# Interface edits in a nanobody against Regulatory protein

Target, Regulatory protein (possibly a single domain): MGFKKLPDSELKVMKFIWGLEKKVASGEVVEAMKQTYGWNKNTTLTILSKLAKKNYLYSQKTSKCTYYTIAVREKDYLKVETKKFFSFFIIIL

Starting nanobody, numbered sequentially along the chain: QLQLVESGGGLVQAGGSMRLSCAASRNIINSFVGWHRQAPGKQRELVAKIIGSVTRYADSVKGRFTISRDNTKNTVYLQMNSLKVEDTAVYYCAARNFVTDDSYWGQGTQVTVSS

The predicted pose of the binder on its target:
């Protein structure tokens, strides 16, 4: 099964989470996206929810916050993206 | 081109403290910055990393080491307390820009902990 290409906003969030390599709290992602891209909290939380629905992240809700762990590793995403890029490139050329 | 220069290493007695610095030649706001170490005969291992206010530590250093950053100086620090002989290693600073995927390494600084 191939993974669908992520929209740019979702990929930005995944690149941050992949760099941490461990469980991350929603608040940590919110702060990073605000600092890096100027996003408000609701934008980041919406994107996290979409990534969880797409099975790129596992979510675990606690009494205080939601935590996320990686479901799709960066290397596996990149394999799919590389294959799609080469197919696209061959069609154009 | 980002350049990273480590400083602050040297000889320290077990139980002592030392602070390492990693000065970056350019802005590191969009970068994971981490400290790695390589002891003689061992593989290089991550010690700590920081992005923004988010920090992560290896289990072997939790509670003893603190990573921090000063964005006005483009510098990342590793405060090492309660040092043990097994902390002896060459310590490397590394940065990875998560927007561009560019990675950079410093040349390393020796930390030697004597009993």
């Amino acid at each position: 099964m191939g993974f669908k290409k992520l929209p740019d906003s979702e990929l930005k969030v995944m690149k941050f989470i992949w760099g941490l390599e461990k469980k991350v709290a929603s608040g940590e992602v919110v702060e990073a996206m605000k600092q890096t891209y100027g996003w408000n909290k609701n934008t980041t939380l919406t994107i996290l929810s979409k990534l969880a629905k797409k099975n790129y992240l596992y979510s675990q809700k606690t009494s205080k916050c939601t935590y996320y762990t990686i479901a799709v590793r960066e290397k596996d995403y990149l394999k799919v993206e590389t294959k799609k890029f080469f197919s696209f490139f061959i069609i154009i050329l | 081109q980002l350049q990273l220069v480590e400083s602050g290493g040297g000889l320290v007695q077990a139980g002592g403290s030392m602070r390492l610095s990693c000065a970056a030649s350019r802005n590191i706001i969009n970068s994971f910055v981490g400290w790695h170490r390589q002891a003689p005969g061992k593989q290089r291992e991550l010690v700590a990393k920081i992005i923004g206010s988010v920090t992560r530590y290896a289990d072997s250093v939790k509670g003893r080491f603190t990573i921090s950053r000063d964005n006005t100086k483009n510098t990342v620090y590793l405060q090492m307390n309660s040092l043990k002989v097994e902390d002896t290693a060459v310590y490397y600073c590394a940065a990875r820009n998560f927007v561009t995927d560019d990675s950079y390494w410093g040349q390393g600084t020796q930390v030697t902990v004597s009993s």

All structures and binding effects described here came from computation rather than measurement.

1. The edit F32->L replaced a CDR1 ring that lay against target F16, G19 and L20. It was computed to be unfavorable. No reliable binding pose emerged, suggesting that leucine, although hydrophobic, could not cover this patch as a flat ring did.

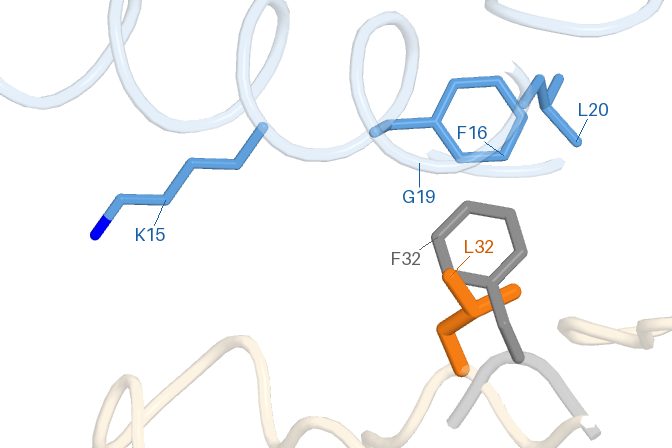
F32->L beside target F16, G19 and L20, with the old side chain gray, the new one orange and target residues blue. Throughout, dashed lines are the polar contacts of just the one model drawn; the text counts only contacts that most of the models share.

2. In I29->R/R56->D/D101->G, the original I29 grazed target Q35, R56 bonded to the target's K23 backbone and E28, and D101 paired with target K15. The combination was computed to be unfavorable, and its placement was uncertain. Losing salt bridges and putting an acid near target E28 may both have contributed.

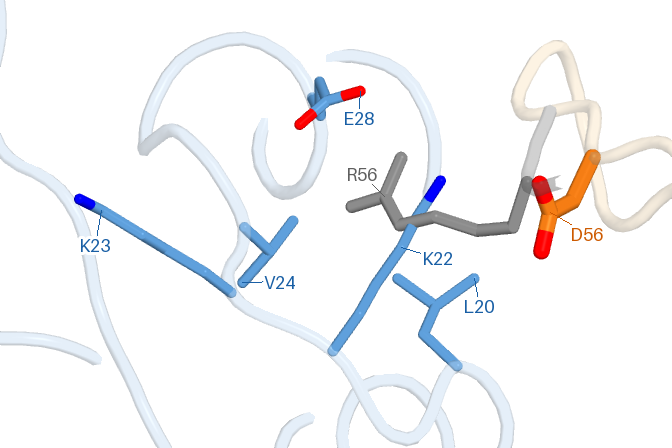
R56->D near target K22, K23 and E28.

3. R96->K altered a CDR3 residue that formed a salt bridge with target E74. The computed effect was neutral, and the working design kept arginine. Lysine made only marginal contact with E74, so a close salt bridge there seemed dispensable, at least with the positive charge retained.

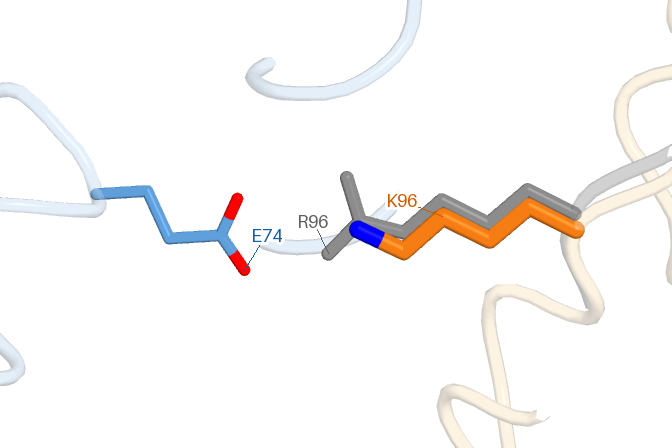
R96->K beside target E74.

4. F32->S/R56->I/D101->I removed the ring on target F16, G19 and L20, together with the charged partners of target E28 and K15. This trial was computed to be unfavorable. The complex could not be modelled with confidence, and the loss of packing could not be separated from the loss of charge pairing.

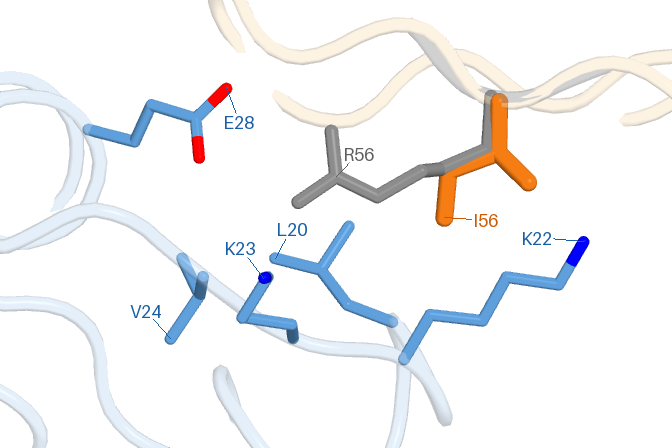
R56->I near target K23 and E28, with the variant superimposed on the working design's pose.

5. F32->N put a small amide in place of the ring covering target F16, G19 and L20. The result was computed to be unfavorable. No dependable pose was found, plausibly because asparagine was too short and polar for this nonpolar surface.

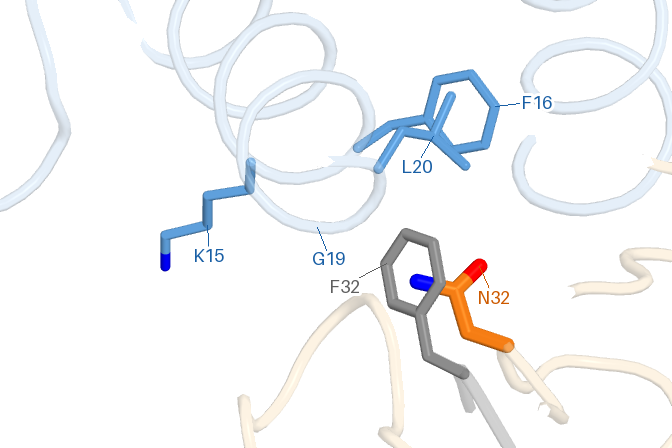
F32->N facing target F16, G19 and L20.

6. F32->H exchanged the same phenyl ring, on target F16, G19 and L20, for an imidazole. Histidine was computed to be unfavorable and left the binding geometry unresolved. Ring shape alone was apparently insufficient when the ring was smaller and more polar.

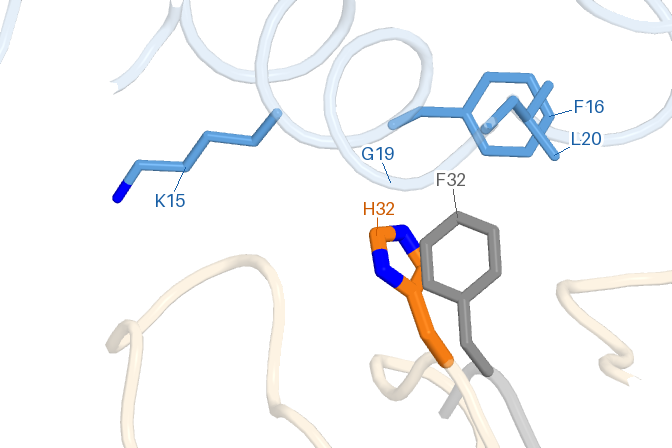
F32->H with target F16, G19 and L20.

7. V54->L/R56->D/D101->G changed a CDR2 valine resting on target L20 and E28, along with the residues salt-bridged to target E28 and K15. Together the edits were computed to be unfavorable, with no convincing pose. The two charge edits shared with trial 2 were a plausible cause, though neither was tested alone.

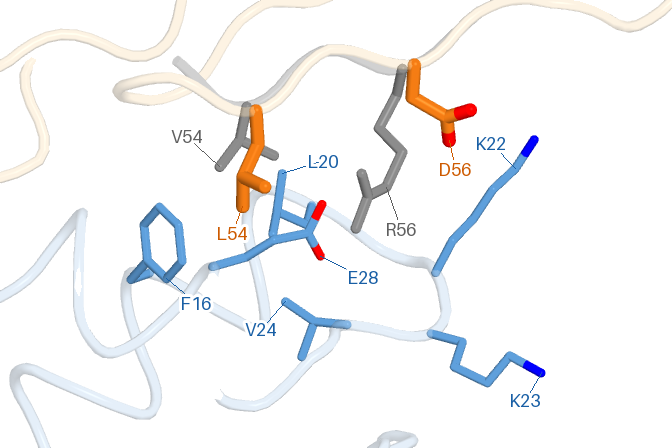
V54->L/R56->D near target L20, K23 and E28, overlaid on the working design's pose.

8. G52->F added a side chain in CDR2 where glycine had only brushed target Q35. It was computed to be strongly favorable and entered the working design. The new ring packed against target A32 and Q35, while binder R56 gained packing, and binder Y57 a backbone hydrogen bond, with target K22. The phenylalanine probably filled unused space against the helical surface and may have helped seat the rest of the loop.

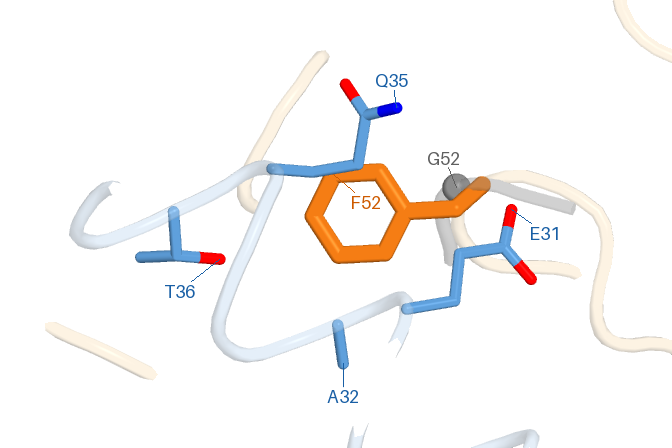
G52->F beside target E31, A32, Q35 and T36.

9. S53->G/V54->L/R56->T changed three CDR2 residues. S53 had hydrogen-bonded to target E31, and V54 had touched target L20 and E28. R56 had lain against target L20 and K22 while bonding to the K23 backbone and E28. Computed to be favorable, all three edits were carried forward. G53 made no persistent contact, L54 kept the valine's partners, and T56 hydrogen-bonded to the target's L20 backbone. The backbone bond to target K22 passed from binder Y57 to T55, and binder V99 gained contact with target Y37. A better-fitting loop may have outweighed the lost salt bridge, but no single edit could be credited.

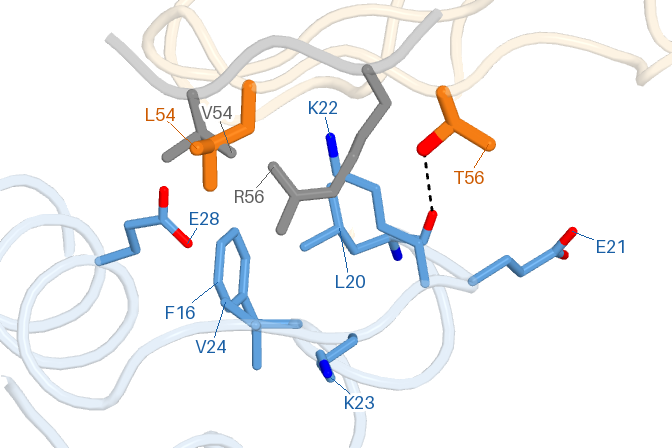
V54->L/R56->T among target L20, K22, K23 and E28.

10. F52->K replaced the ring that by then contacted target F16, A32 and Q35. The edit was computed to be strongly unfavorable. The nanobody could not be placed reliably, perhaps because a flexible, charged chain was a poor substitute for a broad nonpolar face.

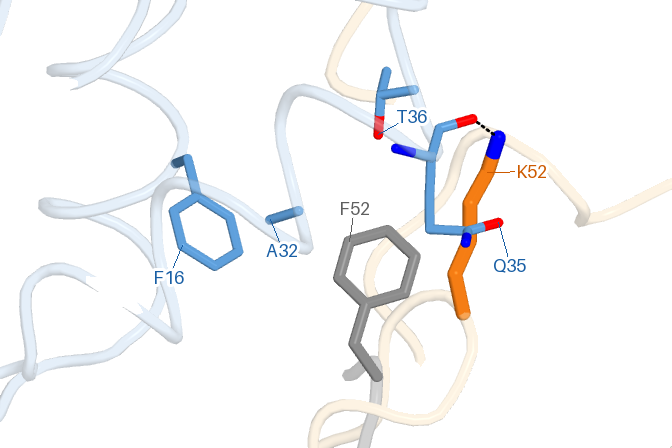
F52->K near target F16, A32 and Q35.

11. F32->V shortened the side chain spanning target F16, G19 and L20. Valine was computed to be highly unfavorable. It reached only G19, and binder F98 also lost contact with target M33, suggesting that an underfilled patch disturbed CDR3 packing as well.

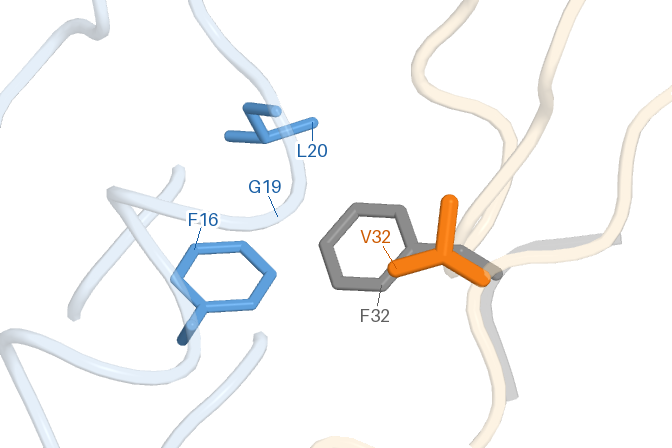
F32->V opposite target F16, G19 and L20.

12. I29->R/S31->Y/T56->D altered two CDR1 residues without stable target contacts and the threonine bonded to the target's L20 backbone. The set was computed to be strongly unfavorable. R29 packed against target Q35 and bonded to its backbone, Y31 remained unengaged, and D56 touched target K22. Position 56 lost its bond to the L20 backbone, while binder K49 gained one. These contacts did not explain so large a decline, although D56 might have been repelled by target E21 or E28.

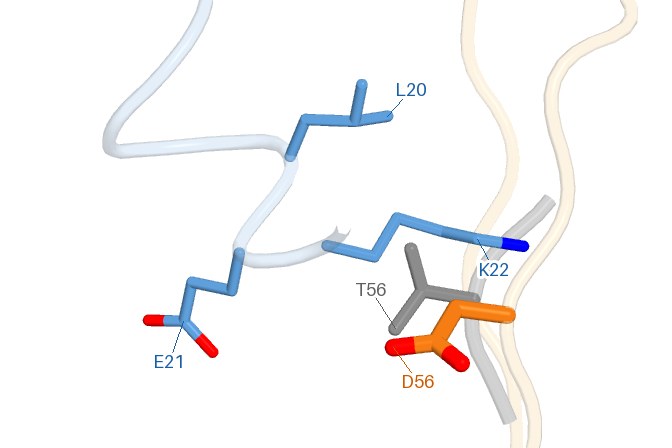
T56->D beside target L20, E21 and K22.

13. F32->L/K49->I/V99->T affected all three loops. F32 had covered target F16, G19 and L20, K49 had bonded to the target's G19 backbone and E21, and V99 had touched target Y37. The outcome was computed to be very unfavorable, with no trustworthy pose. Leucine at 32 had been unfavorable alone, and removing the lysine's polar bonds may have added to the cost.

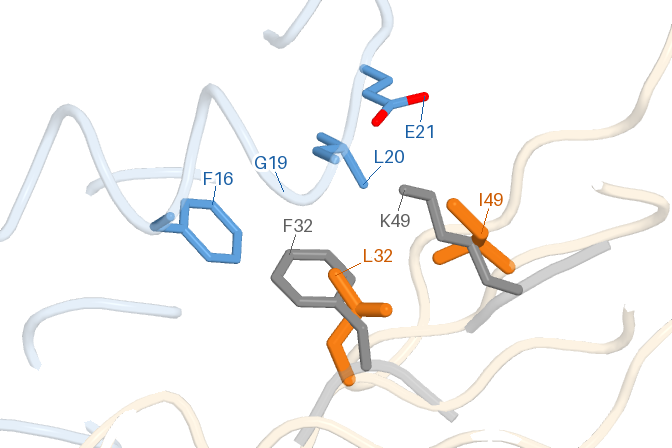
F32->L/K49->I near target F16, G19, L20 and E21, superimposed on the working design's pose.

14. In F32->D/T56->I/F98->Y, the outgoing F32 lay on target F16, G19 and L20, T56 bonded to the L20 backbone, and F98 sat against target K15, F16, M33 and T36. These edits were computed to be strongly unfavorable and gave no well-defined complex. An acid on the nonpolar patch was a likely liability, leaving the effects of the other two edits unknown.

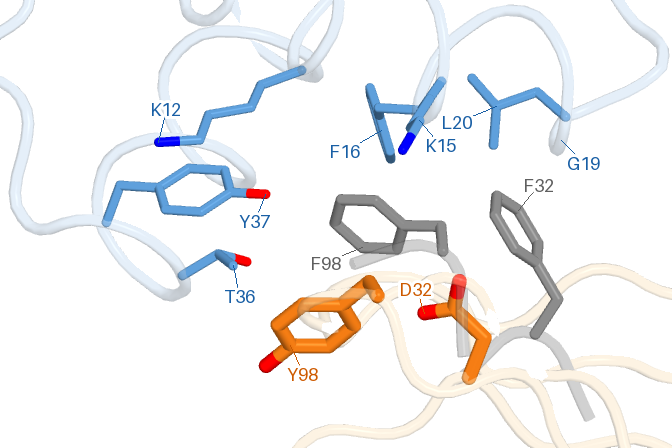
F32->D/F98->Y with target K15, F16, G19, L20 and T36.

15. F32->V/K49->F/F52->N replaced two rings that shared target F16, plus the lysine paired with target E21. This variant was computed to be highly unfavorable, and its pose was uncertain. Valine at 32 had been costly by itself, and a new ring at 49 evidently did not compensate for what was removed.

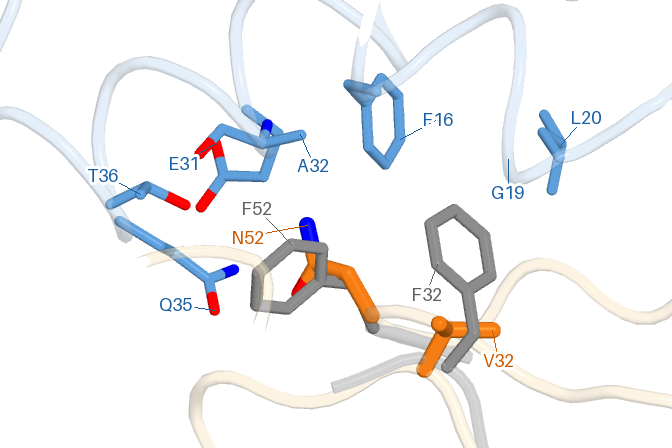
F32->V/F52->N near target F16, G19, A32 and Q35, overlaid on the working design's pose.

16. F32->E introduced a carboxylate where the ring met target F16, G19 and L20. Glutamate was computed to be strongly unfavorable. No reliable arrangement was obtained, consistent with the cost of stripping water from a charge against a nonpolar surface.

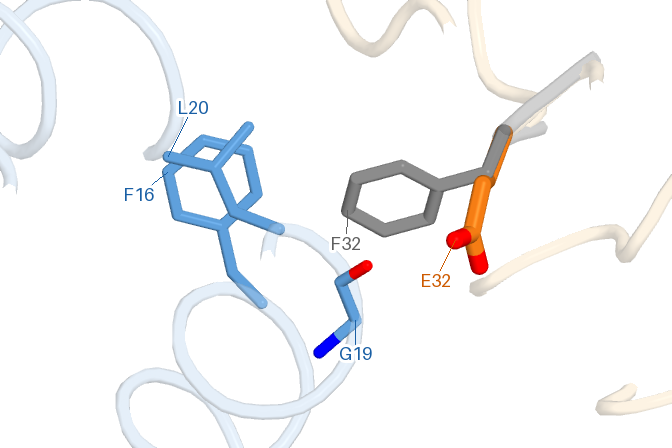
F32->E beside target F16, G19 and L20, placed on the working design's pose.

17. L54->N/F98->E/V99->L changed the leucine on target L20 and E28, the ring on target K15, F16, M33 and T36, and the valine on target Y37. The trial was computed to be very unfavorable and left the nanobody's position undetermined. Making two hydrophobic contacts polar probably contributed, though no edit was isolated.

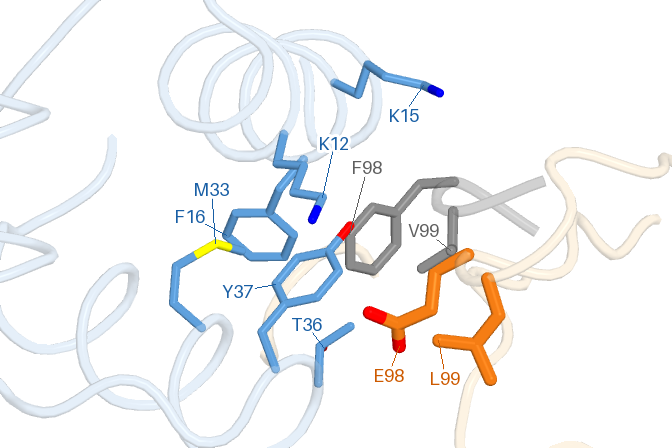
F98->E/V99->L near target F16, M33, T36 and Y37, superimposed on the working design's pose.

The best design overall was that of trial 9, carrying G52->F/S53->G/V54->L/R56->T. It was computed to be far more favorable than the start, and its interface was predicted with moderate confidence.

Final sequence: QLQLVESGGGLVQAGGSMRLSCAASRNIINSFVGWHRQAPGKQRELVAKIIFGLTTYADSVKGRFTISRDNTKNTVYLQMNSLKVEDTAVYYCAARNFVTDDSYWGQGTQVTVSS

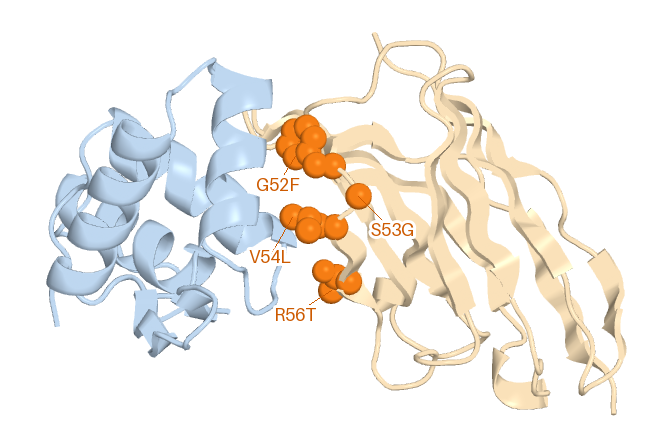
The whole final complex, with the target pale blue, the binder pale orange and side chains differing from the start as orange spheres.

Overall, the predictions favored a hydrophobic cluster around target F16, formed by binder F32, I51, F52 and F98. Support was clearest for large, nonpolar rings at 32 and 52, since F98 was changed only in combinations and I51 was never varied. Aliphatic residues at binder 54 and 99 extended the packing to target L20 and Y37.

Around this cluster, the favored design paired binder K49, R96 and D101 with target E21, E74 and K15, respectively, although lysine had served about equally at 96. Binder T55 and T56 hydrogen-bonded to target K22 and L20. The predictions argued against smaller, polar or charged residues at 32 and against glycine or lysine at 52. More tentatively, on the evidence of combined edits, they disfavored acids at 56 or 98 and removal of the charges at 49 or 101.